User: What is the target, and where does the binder sit?

Advisor: It is ribosome-recycling factor from Syntrophus aciditrophicus, a protein that helps release ribosomes after translation. The binder, a 65-residue minibinder, covers a patch of strands, loops and short helical stretches bearing exposed aromatic side chains.

User: These are the sequences.

Target: MKDMVFDELKQNMEKGLQALEKSFNKVRTGRASISLLDGIKADYYGTPTPLNQVATLSVPESRQILISPWDTSALNAIEKAIQKSDLGLVPNNDGKVIRISIPPLTEARRKELVKVVRKMAEECKVKLRNARRDANEEFKSMKKNNDISEDQMHDYQDQVQKMTDSYIEKSEDILVQKEKEIMEI

Starting binder: SKLSKEERERRRKEKLPAPLALGGAMNAMLQEFEKEVKENPSLQGEYEAFHARMKAIFLEAKKGL

Co-folded model of the target and the binder:
Amino acid sequence: MKDMVFDELKQNMEKGLQALEKSFNKVRTGRASISLLDGIKADYYGTPTPLNQVATLSVPESRQILISPWDTSALNAIEKAIQKSDLGLVPNNDGKVIRISIPPLTEARRKELVKVVRKMAEECKVKLRNARRDANEEFKSMKKNNDISEDQMHDYQDQVQKMTDSYIEKSEDILVQKEKEIMEI
Amino acid sequence: SKLSKEERERRRKEKLPAPLALGGAMNAMLQEFEKEVKENPSLQGEYEAFHARMKAIFLEAKKGL
């Protein structure tokens, strides 16, 4: 019974960190990356198709994404899909390939993005603390039902706190790495 | 599992055609090869030849679309 509470706690903590990392991967940092195009689908022969299935996606330079369609008939659809995205990317279609130039971030923009990722990390910590609260309430309920002693409840809640502290530290490490990436250059 | 004829047709229309699945696999291979080219730029010519061959394969396969 206590193992189910700790397993659920750990699962929720892992989901929280995974969600934070996923959110950070979508934050633009001035470096070109194939992942910036994740989720964009072009209409190819009537089918919404991920870009990686209709084109080679590459980063020939640190601030350029190159999109080389297998079939040049897909060029206009790929261009339109990128333009319709909310990513603010400007495709340059030369009739054979599409190039996306990623401008370097200004210092002001870097500071703004640091604020954004810090807010995301704080939201993650709130989710971790909510998972802690839920686990503590489960153990409190178990003590009330005489499933565990008061001494066992306190021991288990101490273990919940230690796990929570470890996951908060992991979230802070993830944030520090993202801050370094944003401030690079 | 057994599906009605109408359900199989609906799922077939929603699935990516085989040439598009091929395109995804070829893209992944080229991305791995690009890593090798970055470490050894003398492979650039081989990369370009491989890329051109993959385009030709895709264009032949798309005739089934």
């Amino acid at each position: 019974m206590k193992d189910m509470v700790f397993d659920e706690l750990k699962q929720n903590m892992e989901k929280g960190l995974q969600a934070l990392e996923k959110s950070f991967n979508k934050v633009r940092t001035g470096r070109a990356s194939i992942s910036l195009l994740d989720g964009i689908k072009a209409d190819y022969y009537g089918t919404p198709t991920p870009l990686n299935q209709v084109a080679t996606l590459s980063v020939p330079e640190s601030r350029q994404i190159l999109i080389s369609p297998w079939d040049t008939s897909a060029l206009n659809a790929i261009e339109k899909a990128i333009q319709k995205s909310d990513l603010g990317l400007v495709p340059n279609n030369d009739g054979k390939v599409i190039r996306i130039s990623i401008p370097p971030l200004t210092e002001a923009r870097r500071k703004e993005l640091v604020k954004v990722v810090r807010k995301m990390a704080e939201e993650c910590k709130v989710k971790l603390r909510n998972a802690r609260r839920d686990a503590n309430e489960e153990f409190k309920s178990m003590k009330k039902n005489n499933d565990i002693s008061e001494d066992q409840m306190h021991d288990y809640q101490d273990q919940v706190q230690k796990m929570t502290d470890s996951y908060i530290e992991k979230s802070e490490d993830i944030l520090v790495q993202k801050e370094k990436e944003i401030m690079e250059i | 599992s057994k599906l009605s004829k109408e359900e199989r047709e609906r799922r077939r229309k929603e699935k990516l055609p085989a040439p598009l699945a091929l395109g995804g696999a070829m893209n992944a291979m080229l991305q791995e090869f690009e890593k090798e080219v970055k470490e050894n730029p003398s492979l650039q010519g081989e990369y370009e030849a491989f890329h051109a061959r993959m385009k030709a394969i895709f264009l032949e396969a798309k005739k089934g679309l």

How do they meet?

Advisor: The binder's two helices lie against target Y44, Y45, T56 and W70, with hydrogen bonds to the backbone of target L57 and a salt bridge to target D71. All structures and binding effects here are computed rather than measured, and may be mistaken.

User: Binder G24 only grazes target N52 and Q53. What does G to E at position 24 do?

Advisor: Predicted binding is stronger, and this mutant becomes the baseline. E24 rests against target Q53, and binder N27 gains a hydrogen bond to the backbone of target N52. A flexible polar side chain probably suits this polar edge.

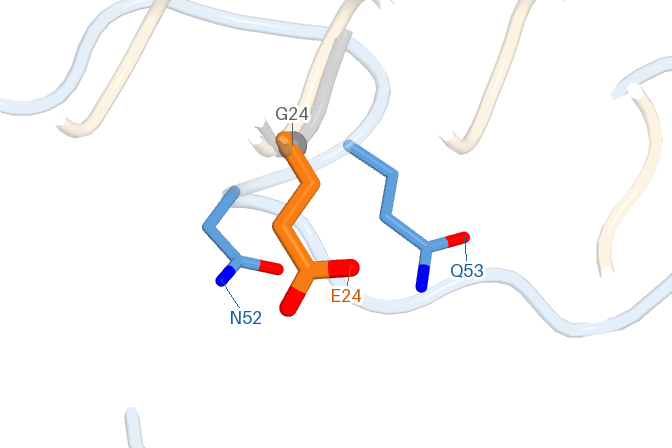
G to E at position 24 beside target N52 and Q53, with the old side chain gray, the new one orange and target residues blue. These views use one predicted model apiece and draw its polar contacts as dashes; the text counts only contacts that most of the models share.

User: What about N to Q at position 27 with F to Y at position 58? Binder N27 hydrogen-bonds to the target backbone at N52 and L57, while F58 lies against target Y44, W70 and D71.

Advisor: Predicted affinity falls sharply, and no reliable bound arrangement emerges. The longer amide may overshoot its partners, or the added hydroxyl may not fit; either could be responsible.

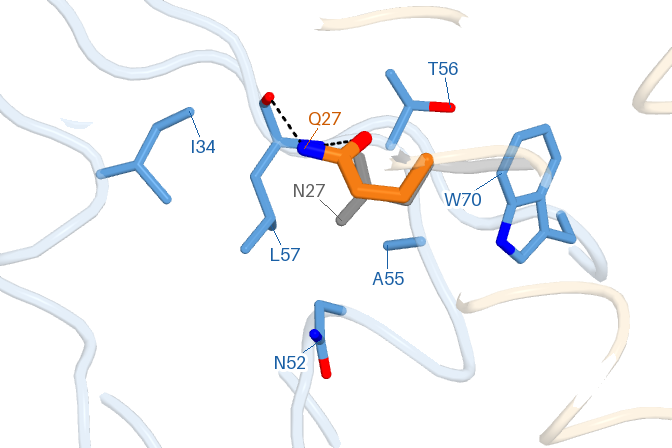
N to Q at position 27, with target N52, T56, L57 and W70.

User: Binder H51 hydrogen-bonds to target T56, and M54 touches target W70. Suppose we make H to L at position 51 and M to A at position 54?

Advisor: This mutant is expected to be a stronger binder, and both substitutions are kept. L51 still contacts T56, and A54 still contacts W70. Binder N27 now hydrogen-bonds to target T56 instead of N52, binder L30 leaves T56, and binder R12 and L16 reach target Y45 and Y44, respectively. Compact nonpolar side chains may let the helices settle better, though neither substitution can be credited alone.

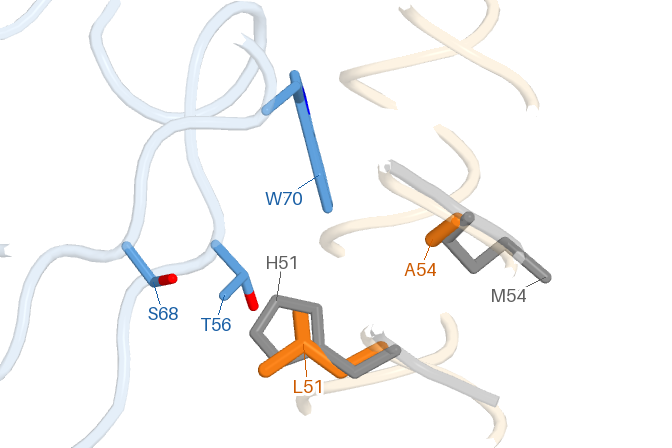
H to L at position 51 and M to A at position 54, with target T56, S68 and W70.

User: And G to H at position 23 with E to W at position 24? Binder G23 skims target N52, Q53 and W70, and E24 hydrogen-bonds to Q53 in this baseline.

Advisor: Predicted binding is far weaker, with no dependable placement of the binder. The rings probably crowd a spot where the helix passes close to the target.

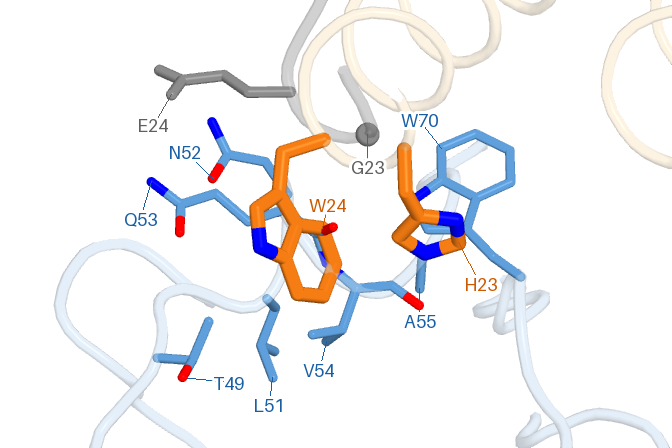
G to H at position 23 and E to W at position 24, laid onto the baseline's pose near target N52, Q53 and W70.

User: Binder R12 leans on target Y45, which binder L65 only brushes. How do R to E at position 12 and L to A at position 65 fare?

Advisor: Predicted affinity falls. Neither new residue keeps a steady target contact, and binder K62 no longer packs against target D71. Less cover for the Y45 ring is a plausible cause.

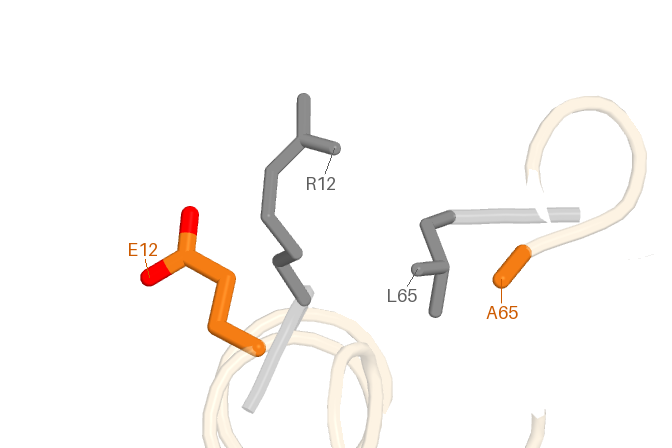
R to E at position 12 and L to A at position 65, with the old binder laid onto the new pose and no target residue close enough to draw.

User: Take G to M at position 23 and E to R at position 24, replacing the glycine near target W70 and the glutamate bonded to target Q53.

Advisor: The mutant is expected to be a much weaker binder, and its position on the target is uncertain. Crowding at binder position 23 would explain this and the histidine result, but position 24 changes in both.

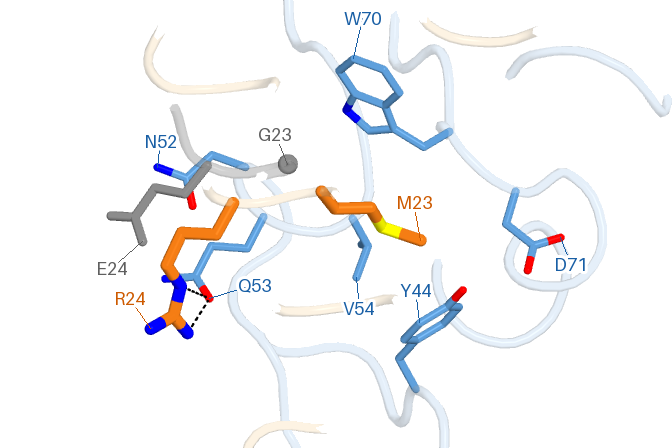
G to M at position 23 and E to R at position 24, with target N52, Q53 and W70.

User: What of K to S at position 13 with E to I at position 34? Binder K13 lightly touches target Y45, G46 and T47; E34 contacts target S58 and hydrogen-bonds to the backbone of target V59.

Advisor: Predicted affinity drops steeply. S13 has no lasting contact, and I34 keeps S58 but cannot make the hydrogen bond. Binder L30 and Q31 gain contacts with target T56, while binder R12, L16 and K62 lose packing against target Y45, Y44 and D71, respectively. The binder may be shifting away from the tyrosines.

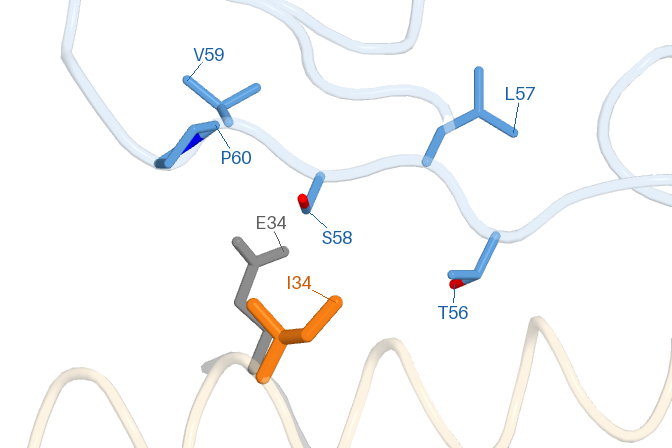
E to I at position 34, with target S58, V59 and P60.

User: How does E to I at position 24 do alone, given binder E24's hydrogen bond to target Q53?

Advisor: Predicted binding is much weaker, leaving no trustworthy complex. Glycine lacks that bond too and is tolerated, so isoleucine's branched, nonpolar bulk is the likelier problem.

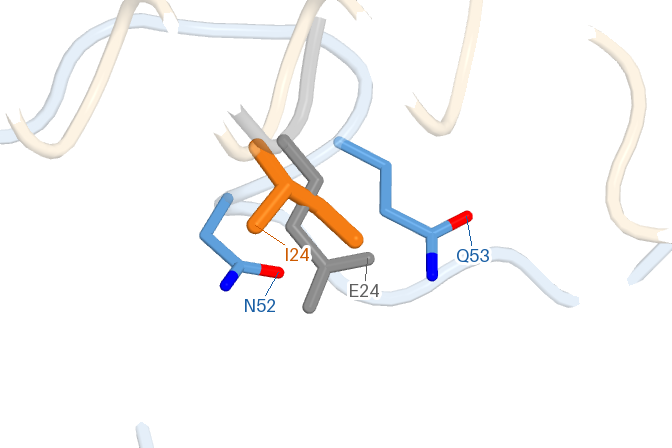
E to I at position 24, with target N52 and Q53.

User: Binder K55 hydrogen-bonds to target S68 and lies along target W70. What happens with K to F at position 55?

Advisor: Predicted affinity falls a long way, and the binder finds no convincing pose. Lysine offers a slender chain for the tryptophan and an amine for the serine, a combination that a rigid ring probably cannot replace.

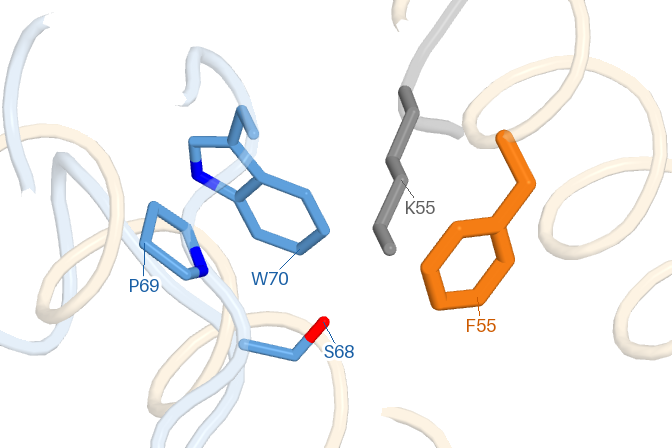
K to F at position 55, laid onto the baseline's pose beside target S68, P69 and W70.

User: Consider E to K at position 34 with F to L at position 58. Binder E34 meets target S58 and V59, and F58 meets target Y44, W70 and D71.

Advisor: A far weaker binder is expected, with no well-defined binding arrangement. The charge reversal could disrupt the backbone hydrogen bond, and leucine may fill the aromatic patch poorly. Their effects cannot be separated.

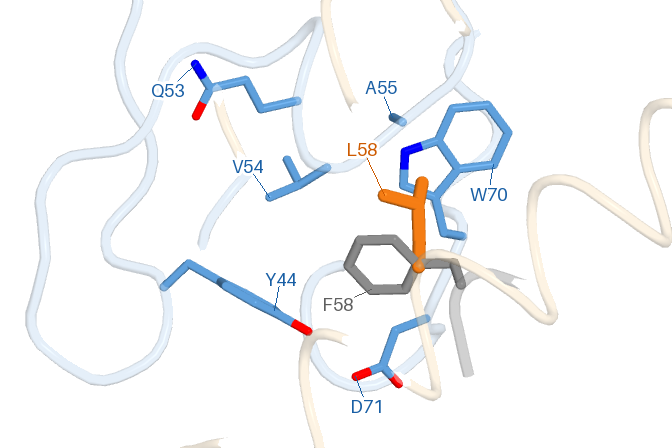
F to L at position 58, laid onto the baseline's pose among target Y44, W70 and D71.

User: What about E to G at position 24 with K to V at position 62? Binder E24 bonds to target Q53, while K62 hydrogen-bonds to target Y45 and forms the salt bridge with target D71.

Advisor: Predicted binding is stronger, making this the baseline. G24 just grazes target N52 and Q53, and V62 just grazes target Y44 and Y45. The contacts do not explain the gain, but they suggest those polar bonds are dispensable.

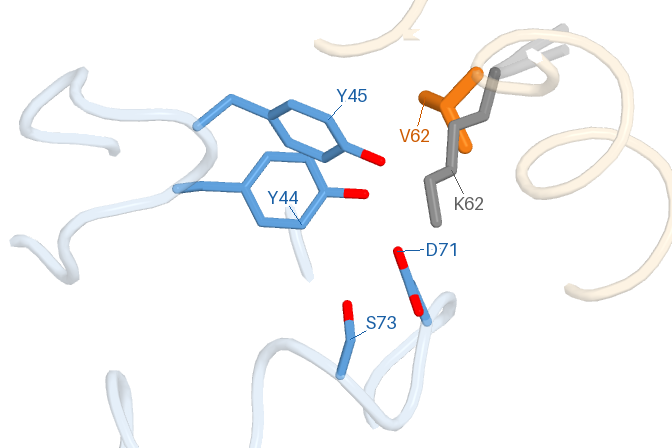
K to V at position 62, with target Y44, Y45 and D71.

User: Binder K55 still touches target S68 and W70. How about K to Q at position 55?

Advisor: Predicted affinity falls greatly. Q55 stays against W70 but hydrogen-bonds to its backbone instead of to S68, and binder F58 loses target D71. Together with the phenylalanine result, this suggests lysine's reach and charged tip matter.

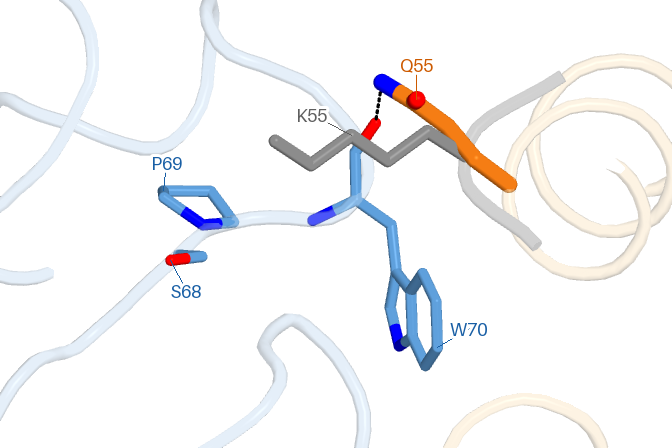
K to Q at position 55, with target S68, P69 and W70.

User: Binder S42 has no steady target contact. What does S to E at position 42 do?

Advisor: Predicted binding is about the same, so the baseline keeps serine. E42 also stays clear of the target, which probably explains it.

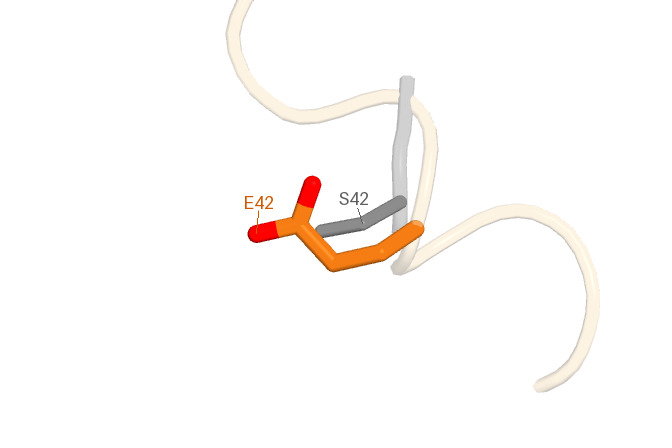
S to E at position 42, with no target residue close enough to draw.

User: And L to N at position 16, where the binder's leucine sits against target Y44 and Y45?

Advisor: This mutant is expected to be a much weaker binder. N16 makes no stable contact, binder R12 loses target Y45, and binder N27 loses target W70. The tyrosine rings seem to need a nonpolar partner here.

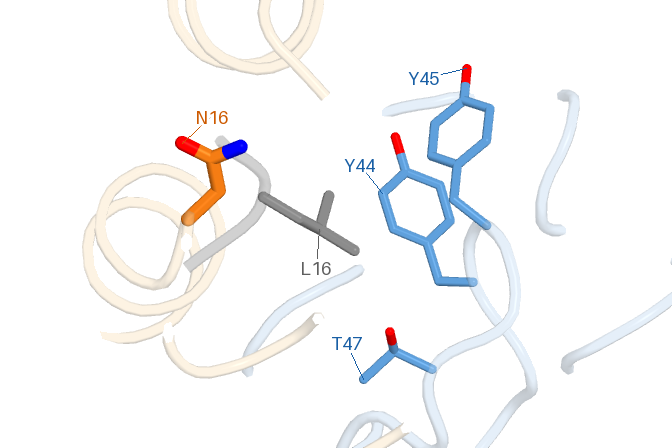
L to N at position 16, with target Y44, Y45 and T47.

User: Binder R12 rests on target Y45. What about R to I at position 12?

Advisor: Predicted affinity is essentially unchanged, and arginine stays. I12 also rests on Y45, so covering the ring probably matters more than positive charge.

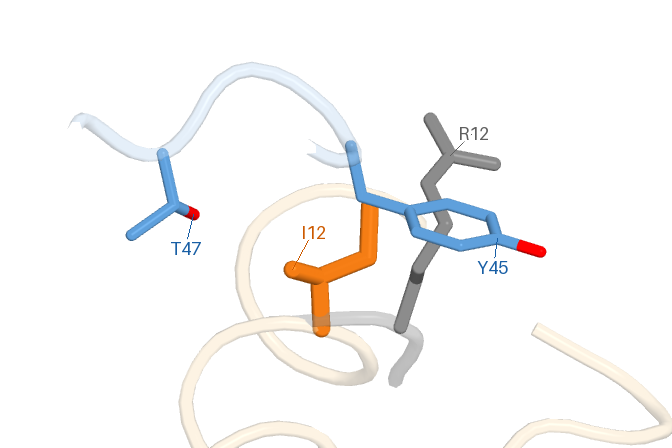
R to I at position 12, with target Y45 and T47.

User: Which design is best overall?

Advisor: It carries H to L at position 51, M to A at position 54 and K to V at position 62, with position 24 back at glycine. Its predicted binding is far stronger than the starting binder's, and its interface is modelled with confidence.

Final binder: SKLSKEERERRRKEKLPAPLALGGAMNAMLQEFEKEVKENPSLQGEYEAFLARAKAIFLEAVKGL

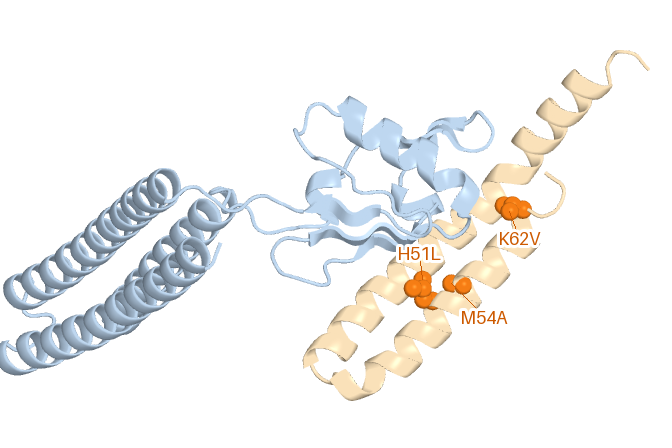
The whole final complex, with the target pale blue, the binder pale orange and side chains that differ from the start as orange spheres.

User: What does this target want from a binder?

Advisor: The predictions favor nonpolar cover for its aromatic residues: binder L16 and L20 at target Y44, arginine or isoleucine at binder position 12 on target Y45, and binder M26, L30 and F58 around target W70. They favor compact nonpolar residues at binder positions 51 and 54, judged as a pair, and accept valine at 62.

Among polar contacts, they most clearly favor binder K55 reaching target S68. Binder N27 and Q31 bond to the backbone of target L57, and binder E34 contacts target S58, although the support for keeping N27, E34 and F58 comes from paired substitutions, and Q31 is never varied.

The predictions disfavor asparagine at binder position 16, phenylalanine or glutamine at 55, isoleucine at 24, and bulky pairs at 23 and 24, where the best design has two glycines.